Side-chain changes in a nanobody against a phage portal protein

The starting design is a 119-residue nanobody (VHH), modelled with all three CDRs against a patch of helices and adjoining loops on a phage portal protein from Paenibacillaceae. Every structure and outcome here is computed, and none comes from a binding experiment.

Target sequence, possibly a single domain: MIHTAKNLIETILRTGGIKQTFRDEDAFDRVRTSPSAIILTAREKLEPDHRKAAKFENAGRRYLRTKRFRRITPIEVTIFDRDEEKVDDWIRLLLAELPDGIDDGQGNYTPLRPKEIEWIPDQKDRAAATVFIEFEWGIYTDRELGKIEQVQVNNITVEETSP

Starting nanobody: QLQLVESGGGLVQPGGSLRLSCEASGFTSNIYIRYWYRQAPGKQRELVAFIFSRGYTNYADSVKGRFTISRDNAKNTVYLQMNSLRPEDTAIYYCVTYALDGDSDNYYWGKGTPVTVSS

Structure prediction before any mutation:
Amino acid sequence: MIHTAKNLIETILRTGGIKQTFRDEDAFDRVRTSPSAIILTAREKLEPDHRKAAKFENAGRRYLRTKRFRRITPIEVTIFDRDEEKVDDWIRLLLAELPDGIDDGQGNYTPLRPKEIEWIPDQKDRAAATVFIEFEWGIYTDRELGKIEQVQVNNITVEETSP
Amino acid sequence: QLQLVESGGGLVQPGGSLRLSCEASGFTSNIYIRYWYRQAPGKQRELVAFIFSRGYTNYADSVKGRFTISRDNAKNTVYLQMNSLRPEDTAIYYCVTYALDGDSDNYYWGKGTPVTVSS
Repeated sequence: MIHTAKNLIETILRTGGIKQTFRDEDAFDRVRTSPSAIILTAREKLEPDHRKAAKFENAGRRYLRTKRFRRITPIEVTIFDRDEEKVDDWIRLLLAELPDGIDDGQGNYTPLRPKEIEWIPDQKDRAAATVFIEFEWGIYTDRELGKIEQVQVNNITVEETSP
Repeated sequence: QLQLVESGGGLVQPGGSLRLSCEASGFTSNIYIRYWYRQAPGKQRELVAFIFSRGYTNYADSVKGRFTISRDNAKNTVYLQMNSLRPEDTAIYYCVTYALDGDSDNYYWGKGTPVTVSS
């Protein structure tokens, strides 16, 4: 999912006209032409989340899926161009076209939340800014739900219980 | 199965018009970007136009003002209205879709529809 979010952001920027995009920290030293962007993952957060998620069936068995943690992955998108007006144009394109989340059609939806913009000072012959986008997802556990236990009596069979 | 089916190509005289259509089927995720590419004989494939899911569009300089990309989200269909056609527009036109249907390469290509602009 992290690669998926970074791929989508990169694809928006590249389709829009930024053909030089990078995924490594060393790219800051190599970036010389404009426009360009660097897309990095920053320190993640784990926050406990004890909400009951959902019940589901798989292969005739019933399960409870519990969300154990919210996992928050910051994505840092640094955009470079000749001047601040051009960098701002790229930021507006990205933020206008970024979907509210990623939906894979399999019931998985993961929000993308832009949080802040930090302009990078002292770029001699260019401008640069970093857009901070949080990618929020979950860490889940699945627990199989049991059948209603059969009541054992002499040579008489199971009674169904209604709680 | 994921499918992109182009239609609307053909033979047309210079100055004429064609409307290409591309219907997407079998996609279970959101479709984020729709593209039209073309490839003329002996040339590299080139981007003609694109549309983002929220409606932003753009065009190659060679077609700007003559071609219009549009979509119908209810039908999962993207269109290319091609006006004032020139012999240089002769190519196979490909519909391309960026979507997240579980593959490592999220670009899906149609088989192409030929367009010939000739006297």

Numbering runs sequentially along each chain, without an antibody scheme. Binder I33, Y35, F50, F52, Y98, L100 and Y107 cover the helical stretch from target T4 to T15. Binder F52 and Y56 meet a second helical patch at target L93 and E97, while binder Y32 and R54 reach the following loop at target P99 and D100. Each variant is built on the best design so far, called the template, and compared with it.

The first variant changes F to T at position 50, where the CDR2 ring rests on target T15. It comes out far behind in the prediction, with no reliable placement on the target. A polar, beta-branched side chain may suit this spot poorly, though that does not show a ring is required.

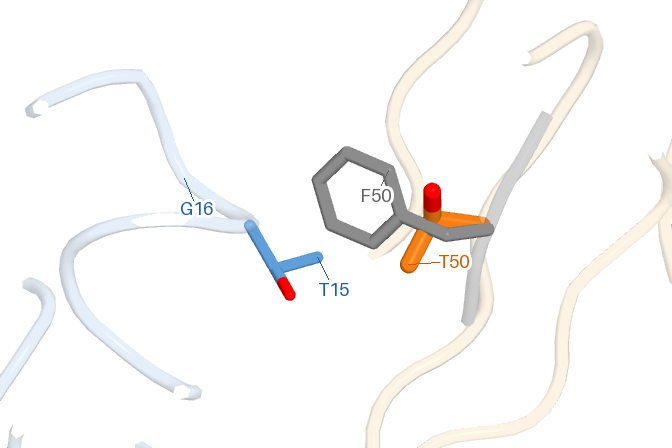
F to T at position 50, overlaid on the template's pose, with the old side chain gray, the new one orange and target T15 and G16 blue. Each close-up shows one of several predicted models, with close polar atoms joined by dashes; the text counts only contacts that most of the models share.

Next is L to V at position 100 in CDR3, where leucine touches target T4. Predicted binding is improved, and this becomes the template. Valine keeps the contact, while binder D103 gains a backbone hydrogen bond to target T4 and binder D105 now packs and hydrogen bonds with target N7. The shorter side chain may let the loop settle closer to the helix.

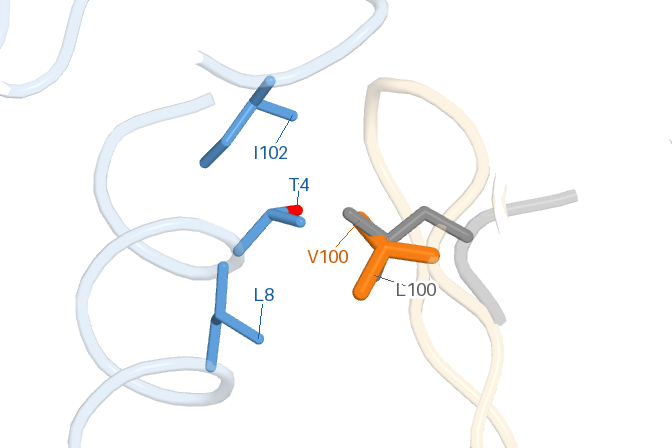
L to V at position 100, with target T4, L8 and I102.

Four changes then come together: Y to W at position 32, F to Y at 52, R to E at 54 and D to F at 105. Y32 touches target L8 and P99, F52 spans both helical patches, R54 forms a salt bridge with target D100, and D105 bonds to target N7. Predicted binding is greatly reduced, and no dependable pose emerges. Placing glutamate near target D100 is a plausible cause, since like charges repel, but that change is not isolated.

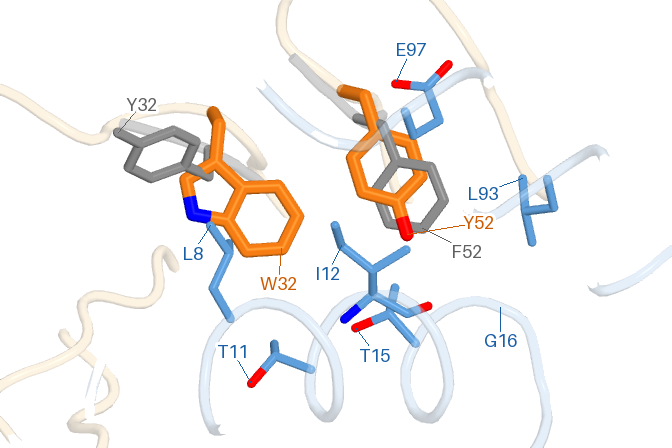
F to Y at position 52 and Y to W at 32, overlaid on the template's pose near target L8, I12, T15 and E97.

D to R at position 101 replaces a CDR3 residue with no steady target contact. The variant comes out ahead in the prediction and is carried forward. Arginine lies against target G105 and hydrogen bonds to its backbone, so its longer reach probably helps. Binder N30 also picks up target D103, although binder V100 and D103 let go of target T4.

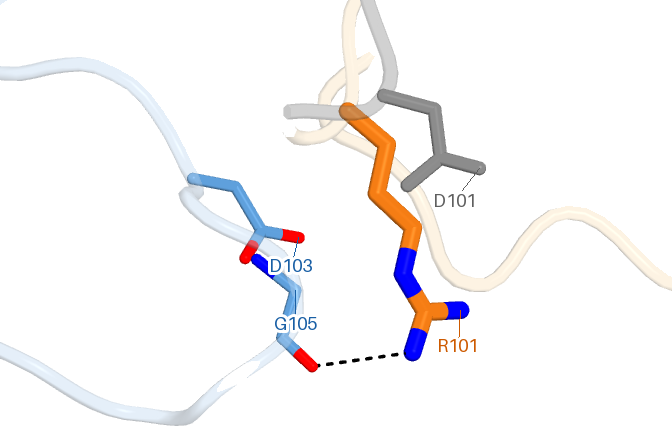
D to R at position 101, with target D103 and G105.

The binder's D103 now hydrogen bonds to the backbone of target M1. With D to S at position 103, predicted binding is essentially unchanged, so the template keeps aspartate. The serine's backbone bonds to target T4 instead, and binder V100 touches T4 again, which looks like an even trade.

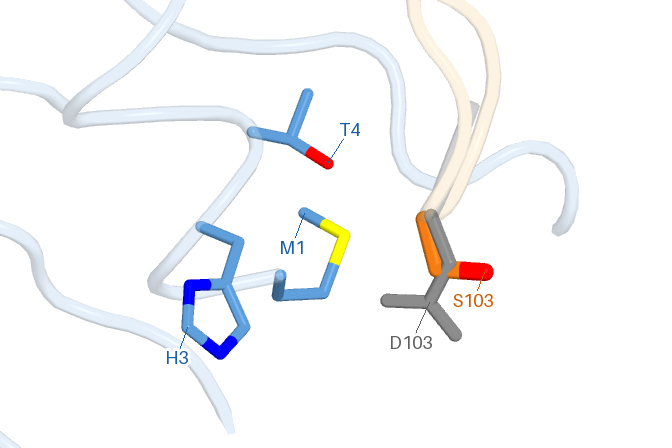
D to S at position 103, with target M1, H3 and T4.

Another variant combines F to P at position 50, S to I at 53, R to Y at 101 and Y to F at 107. In that order, the old residues touch target T15, graze E97, bond to G105 and rest on T11. The set is predicted to boost binding, and all four changes enter the template. P50 and F107 keep their predecessors' contacts, I53 makes a backbone hydrogen bond to target E97, and binder I33 gains target I12. Y101 has no steady partner, and binder N30 loses target D103. A better seat on the helices may outweigh the lost loop contacts, but no single change can take the credit. Position 50 evidently can do without an aromatic ring in this setting.

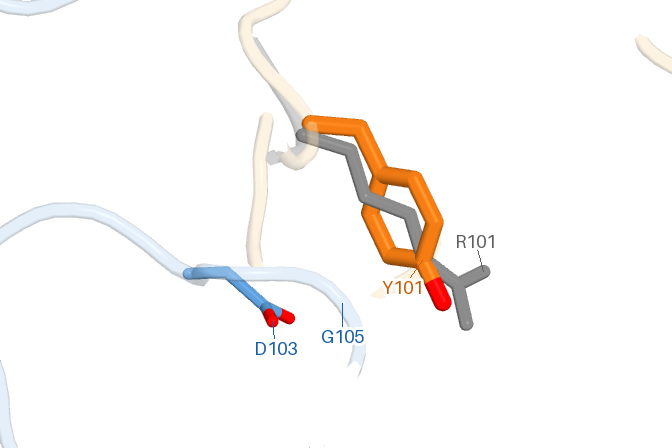
R to Y at position 101, with target D103 and G105.

The next set is Y to L at position 56, Y to H at 101, D to T at 103 and F to L at 107. Binder Y56 contacts target L93 and E97, Y101 has no regular partner, D103 bonds to target M1, and F107 rests on target T11. This variant falls far behind in the prediction. L56 holds target E97 but loses L93, L107 loses target T11, H101 stays unengaged, and T103 bonds through its backbone to target T4. The leucines may cover less of the helices than the flat rings do, although the effects cannot be separated.

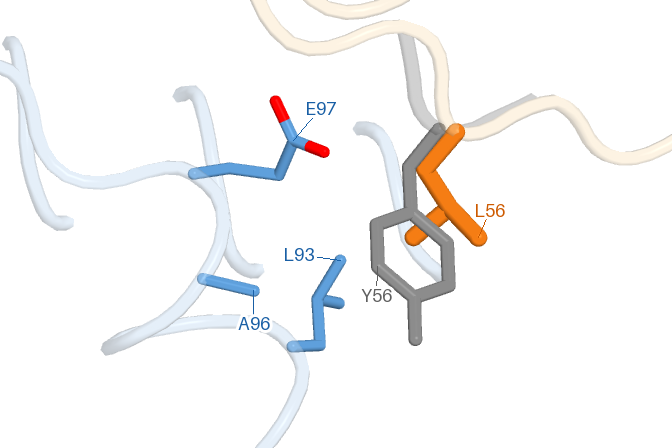
Y to L at position 56, with target L93, A96 and E97.

Y to T at position 98 replaces a CDR3 ring lying across target L8 and T11. The change is predicted to diminish binding sharply, and the nanobody's placement becomes uncertain. Threonine is probably too short to cover that turn of helix.

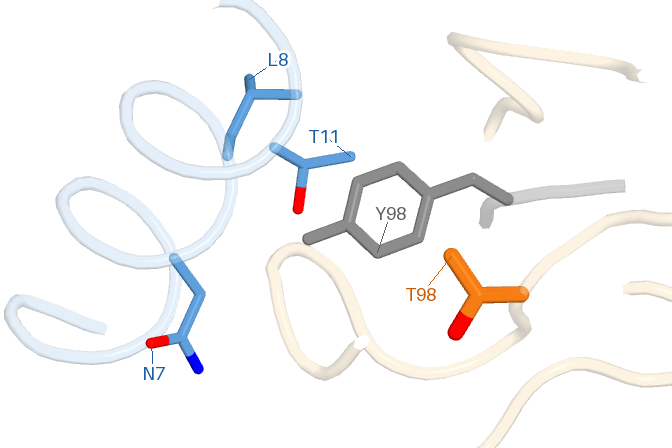
Y to T at position 98, with target N7, L8 and T11.

G to Y at position 55 alters a CDR2 residue that only brushes target E97. Predicted binding is much reduced, with no trustworthy pose. So slight a contact does not explain the result. The turn may need backbone angles that favor glycine, or it may lack room for a ring.

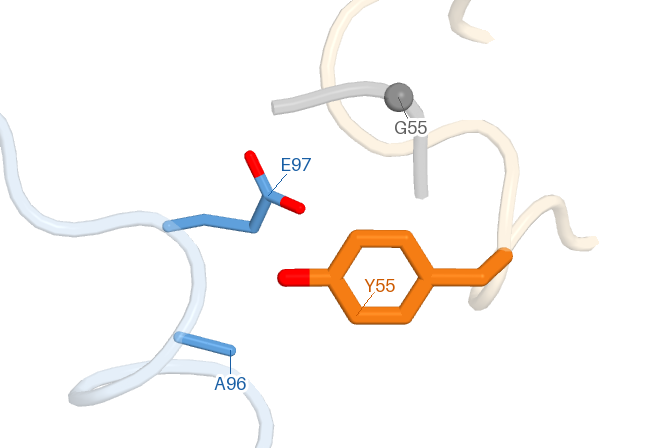
G to Y at position 55, overlaid on the template's pose beside target A96 and E97.

In CDR1, Y to I at position 32 swaps the ring that meets target L8 and P99. The variant comes out about level in the prediction, and tyrosine stays. Isoleucine keeps both contacts and adds target I12. Elsewhere, binder I53 reaches target P99, V100 reaches target T4, and the backbone of G55 bonds to target E97. Hydrophobic contact seems sufficient at position 32, and additional contacts do not automatically make a better design.

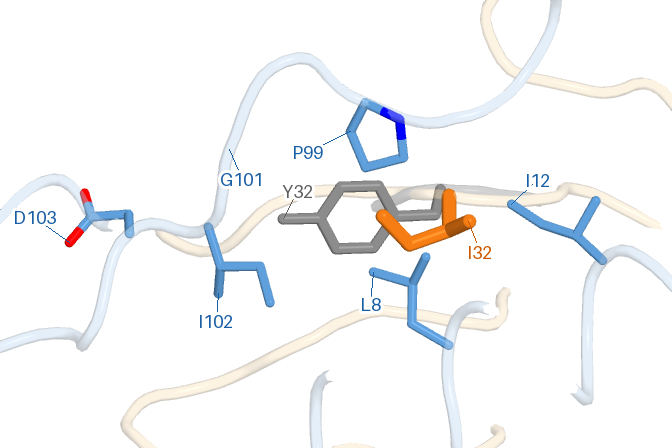
Y to I at position 32, with target L8, I12 and P99.

Y to L at position 32 is then combined with I to L at 33, Y to N at 56 and F to Q at 107. Between them, the old residues cover target L8, T11, I12, T15, L93, E97 and P99. The prediction puts this variant far behind and cannot place it with confidence. Trading two rings for polar amides probably weakens packing, though either leucine could also contribute.

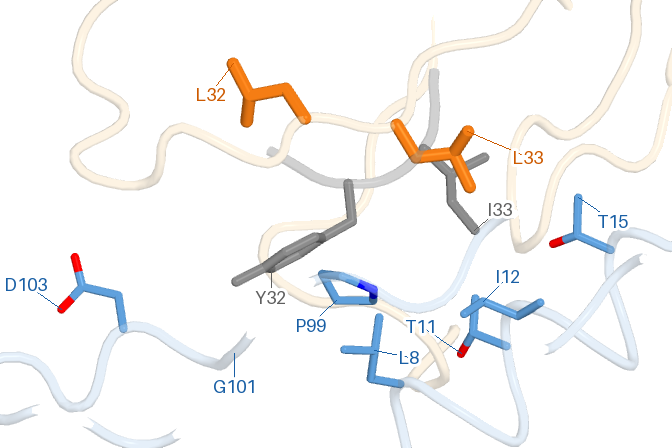
I to L at position 33 and Y to L at 32, overlaid on the template's pose near target L8, T11, I12, T15 and P99.

D to I at position 105 replaces the aspartate that touches and hydrogen bonds to target N7. Predicted binding is strongly reduced. Isoleucine still touches N7 and even reaches target L8, but its side chain cannot hydrogen bond. The polar pairing appears to be worth more than the added hydrophobic contact.

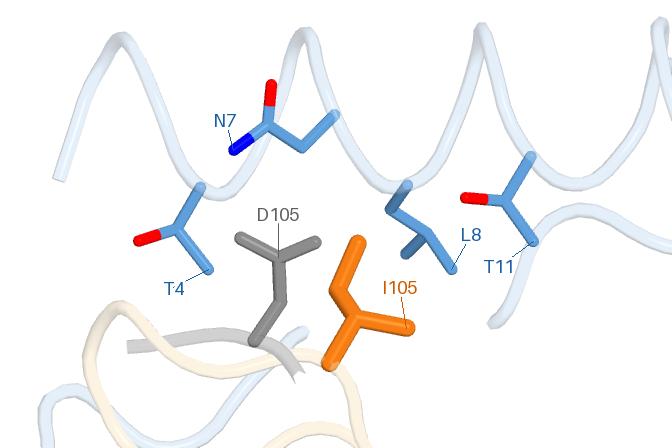
D to I at position 105, with target T4, N7, L8 and T11.

Another combination is Y to K at position 35, R to L at 54, Y to G at 56 and D to Y at 105. Y35 hydrogen bonds to target T15 and D105 to target N7, while Y56 lies on target L93 and E97. R54 contacts target E97, pairs with D100 and bonds to the backbone of A96 and L98. Together the changes are predicted to diminish binding greatly, leaving no convincing pose. Removing several polar anchors at once is a likely reason, but their individual shares are unknown.

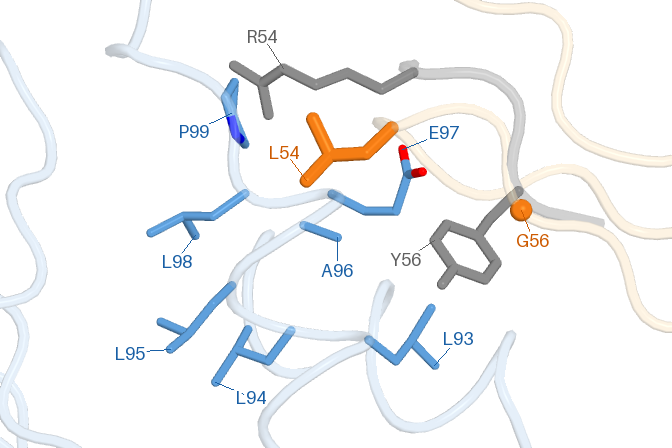
R to L at position 54 and Y to G at 56, overlaid on the template's pose along target L93 to P99.

F to R at position 52 changes the ring that now sits against target I12, T15 and E97. It comes out far behind in the prediction and finds no settled position. Although arginine could in principle pair with E97, burying its charge beside I12 is probably costly.

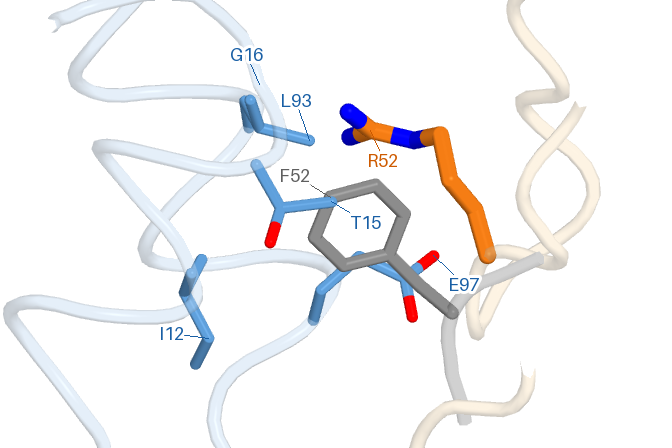
F to R at position 52, overlaid on the template's pose with target I12, T15, L93 and E97.

F to N at position 52 puts a small, neutral amide at the same contacts. Predicted binding is again greatly reduced, and the pose is unreliable. This suggests that losing the hydrophobic ring matters even when no charge is added.

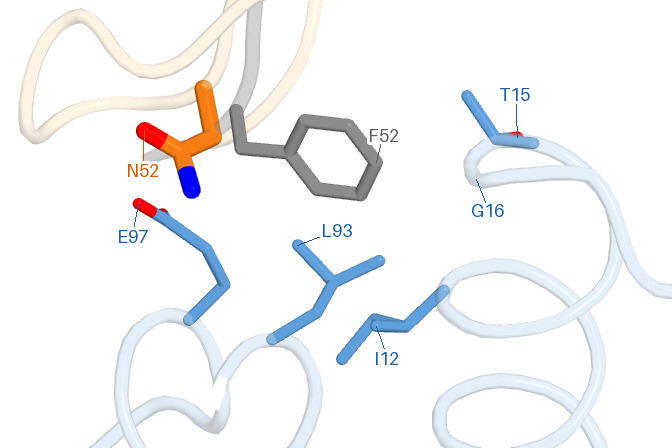
F to N at position 52, overlaid on the template's pose with target I12, T15, L93 and E97.

F to W at position 52 comes with Y to L at 98, Y to F at 101 and F to V at 107. F52 meets target I12, T15 and E97, Y98 meets target L8 and T11, F107 also touches T11, and Y101 has no stable contact. The variant lands far behind in the prediction, without a credible pose. Tryptophan may be too bulky between the helices, or the smaller residues at 98 and 107 may leave T11 poorly covered.

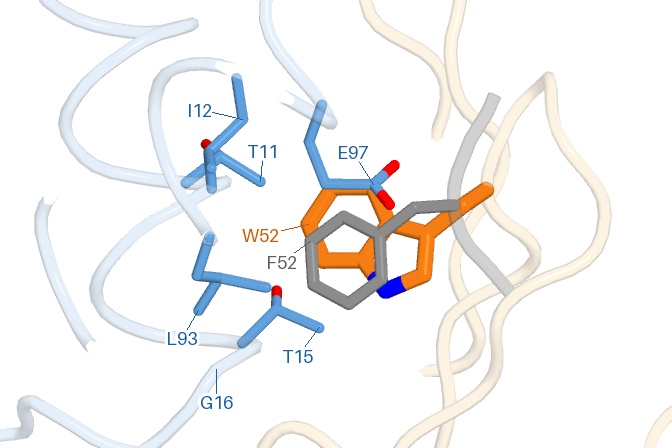
F to W at position 52, with target T11, I12, T15, L93 and E97.

The best design overall is the sixth variant, which comes out far ahead of the start in the prediction and has a confidently modelled interface. It differs from the start by P50, I53, V100, Y101 and F107.

Its sequence: QLQLVESGGGLVQPGGSLRLSCEASGFTSNIYIRYWYRQAPGKQRELVAPIFIRGYTNYADSVKGRFTISRDNAKNTVYLQMNSLRPEDTAIYYCVTYAVYGDSDNFYWGKGTPVTVSS

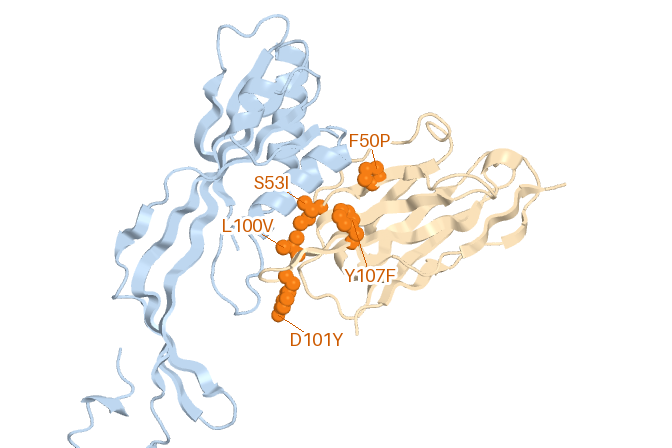
The whole final complex, with the target pale blue, the binder pale orange and side chains that differ from the start as orange spheres.

For this target, the predictions favor hydrophobic cover over the helices, edged with polar anchors. Phenylalanine at binder position 52 and tyrosine at 98 have the clearest support for packing, and aspartate at 105 for pairing with target N7. Contacts and combined changes also point, less directly, to keeping binder I33, Y35 bonded to target T15, rings at 56 and 107, and arginine at 54 facing acidic target E97 and D100.

Valine is favored over leucine at binder position 100. There is some latitude at 32 (tyrosine or isoleucine) and 103 (aspartate or serine), and proline is accepted at 50 alongside its companion changes. The predictions argue against threonine at 50 or 98, charged or small polar residues at 52, a bulky replacement for glycine at 55, and exchanging the hydrogen bond at 105 for hydrophobic contact.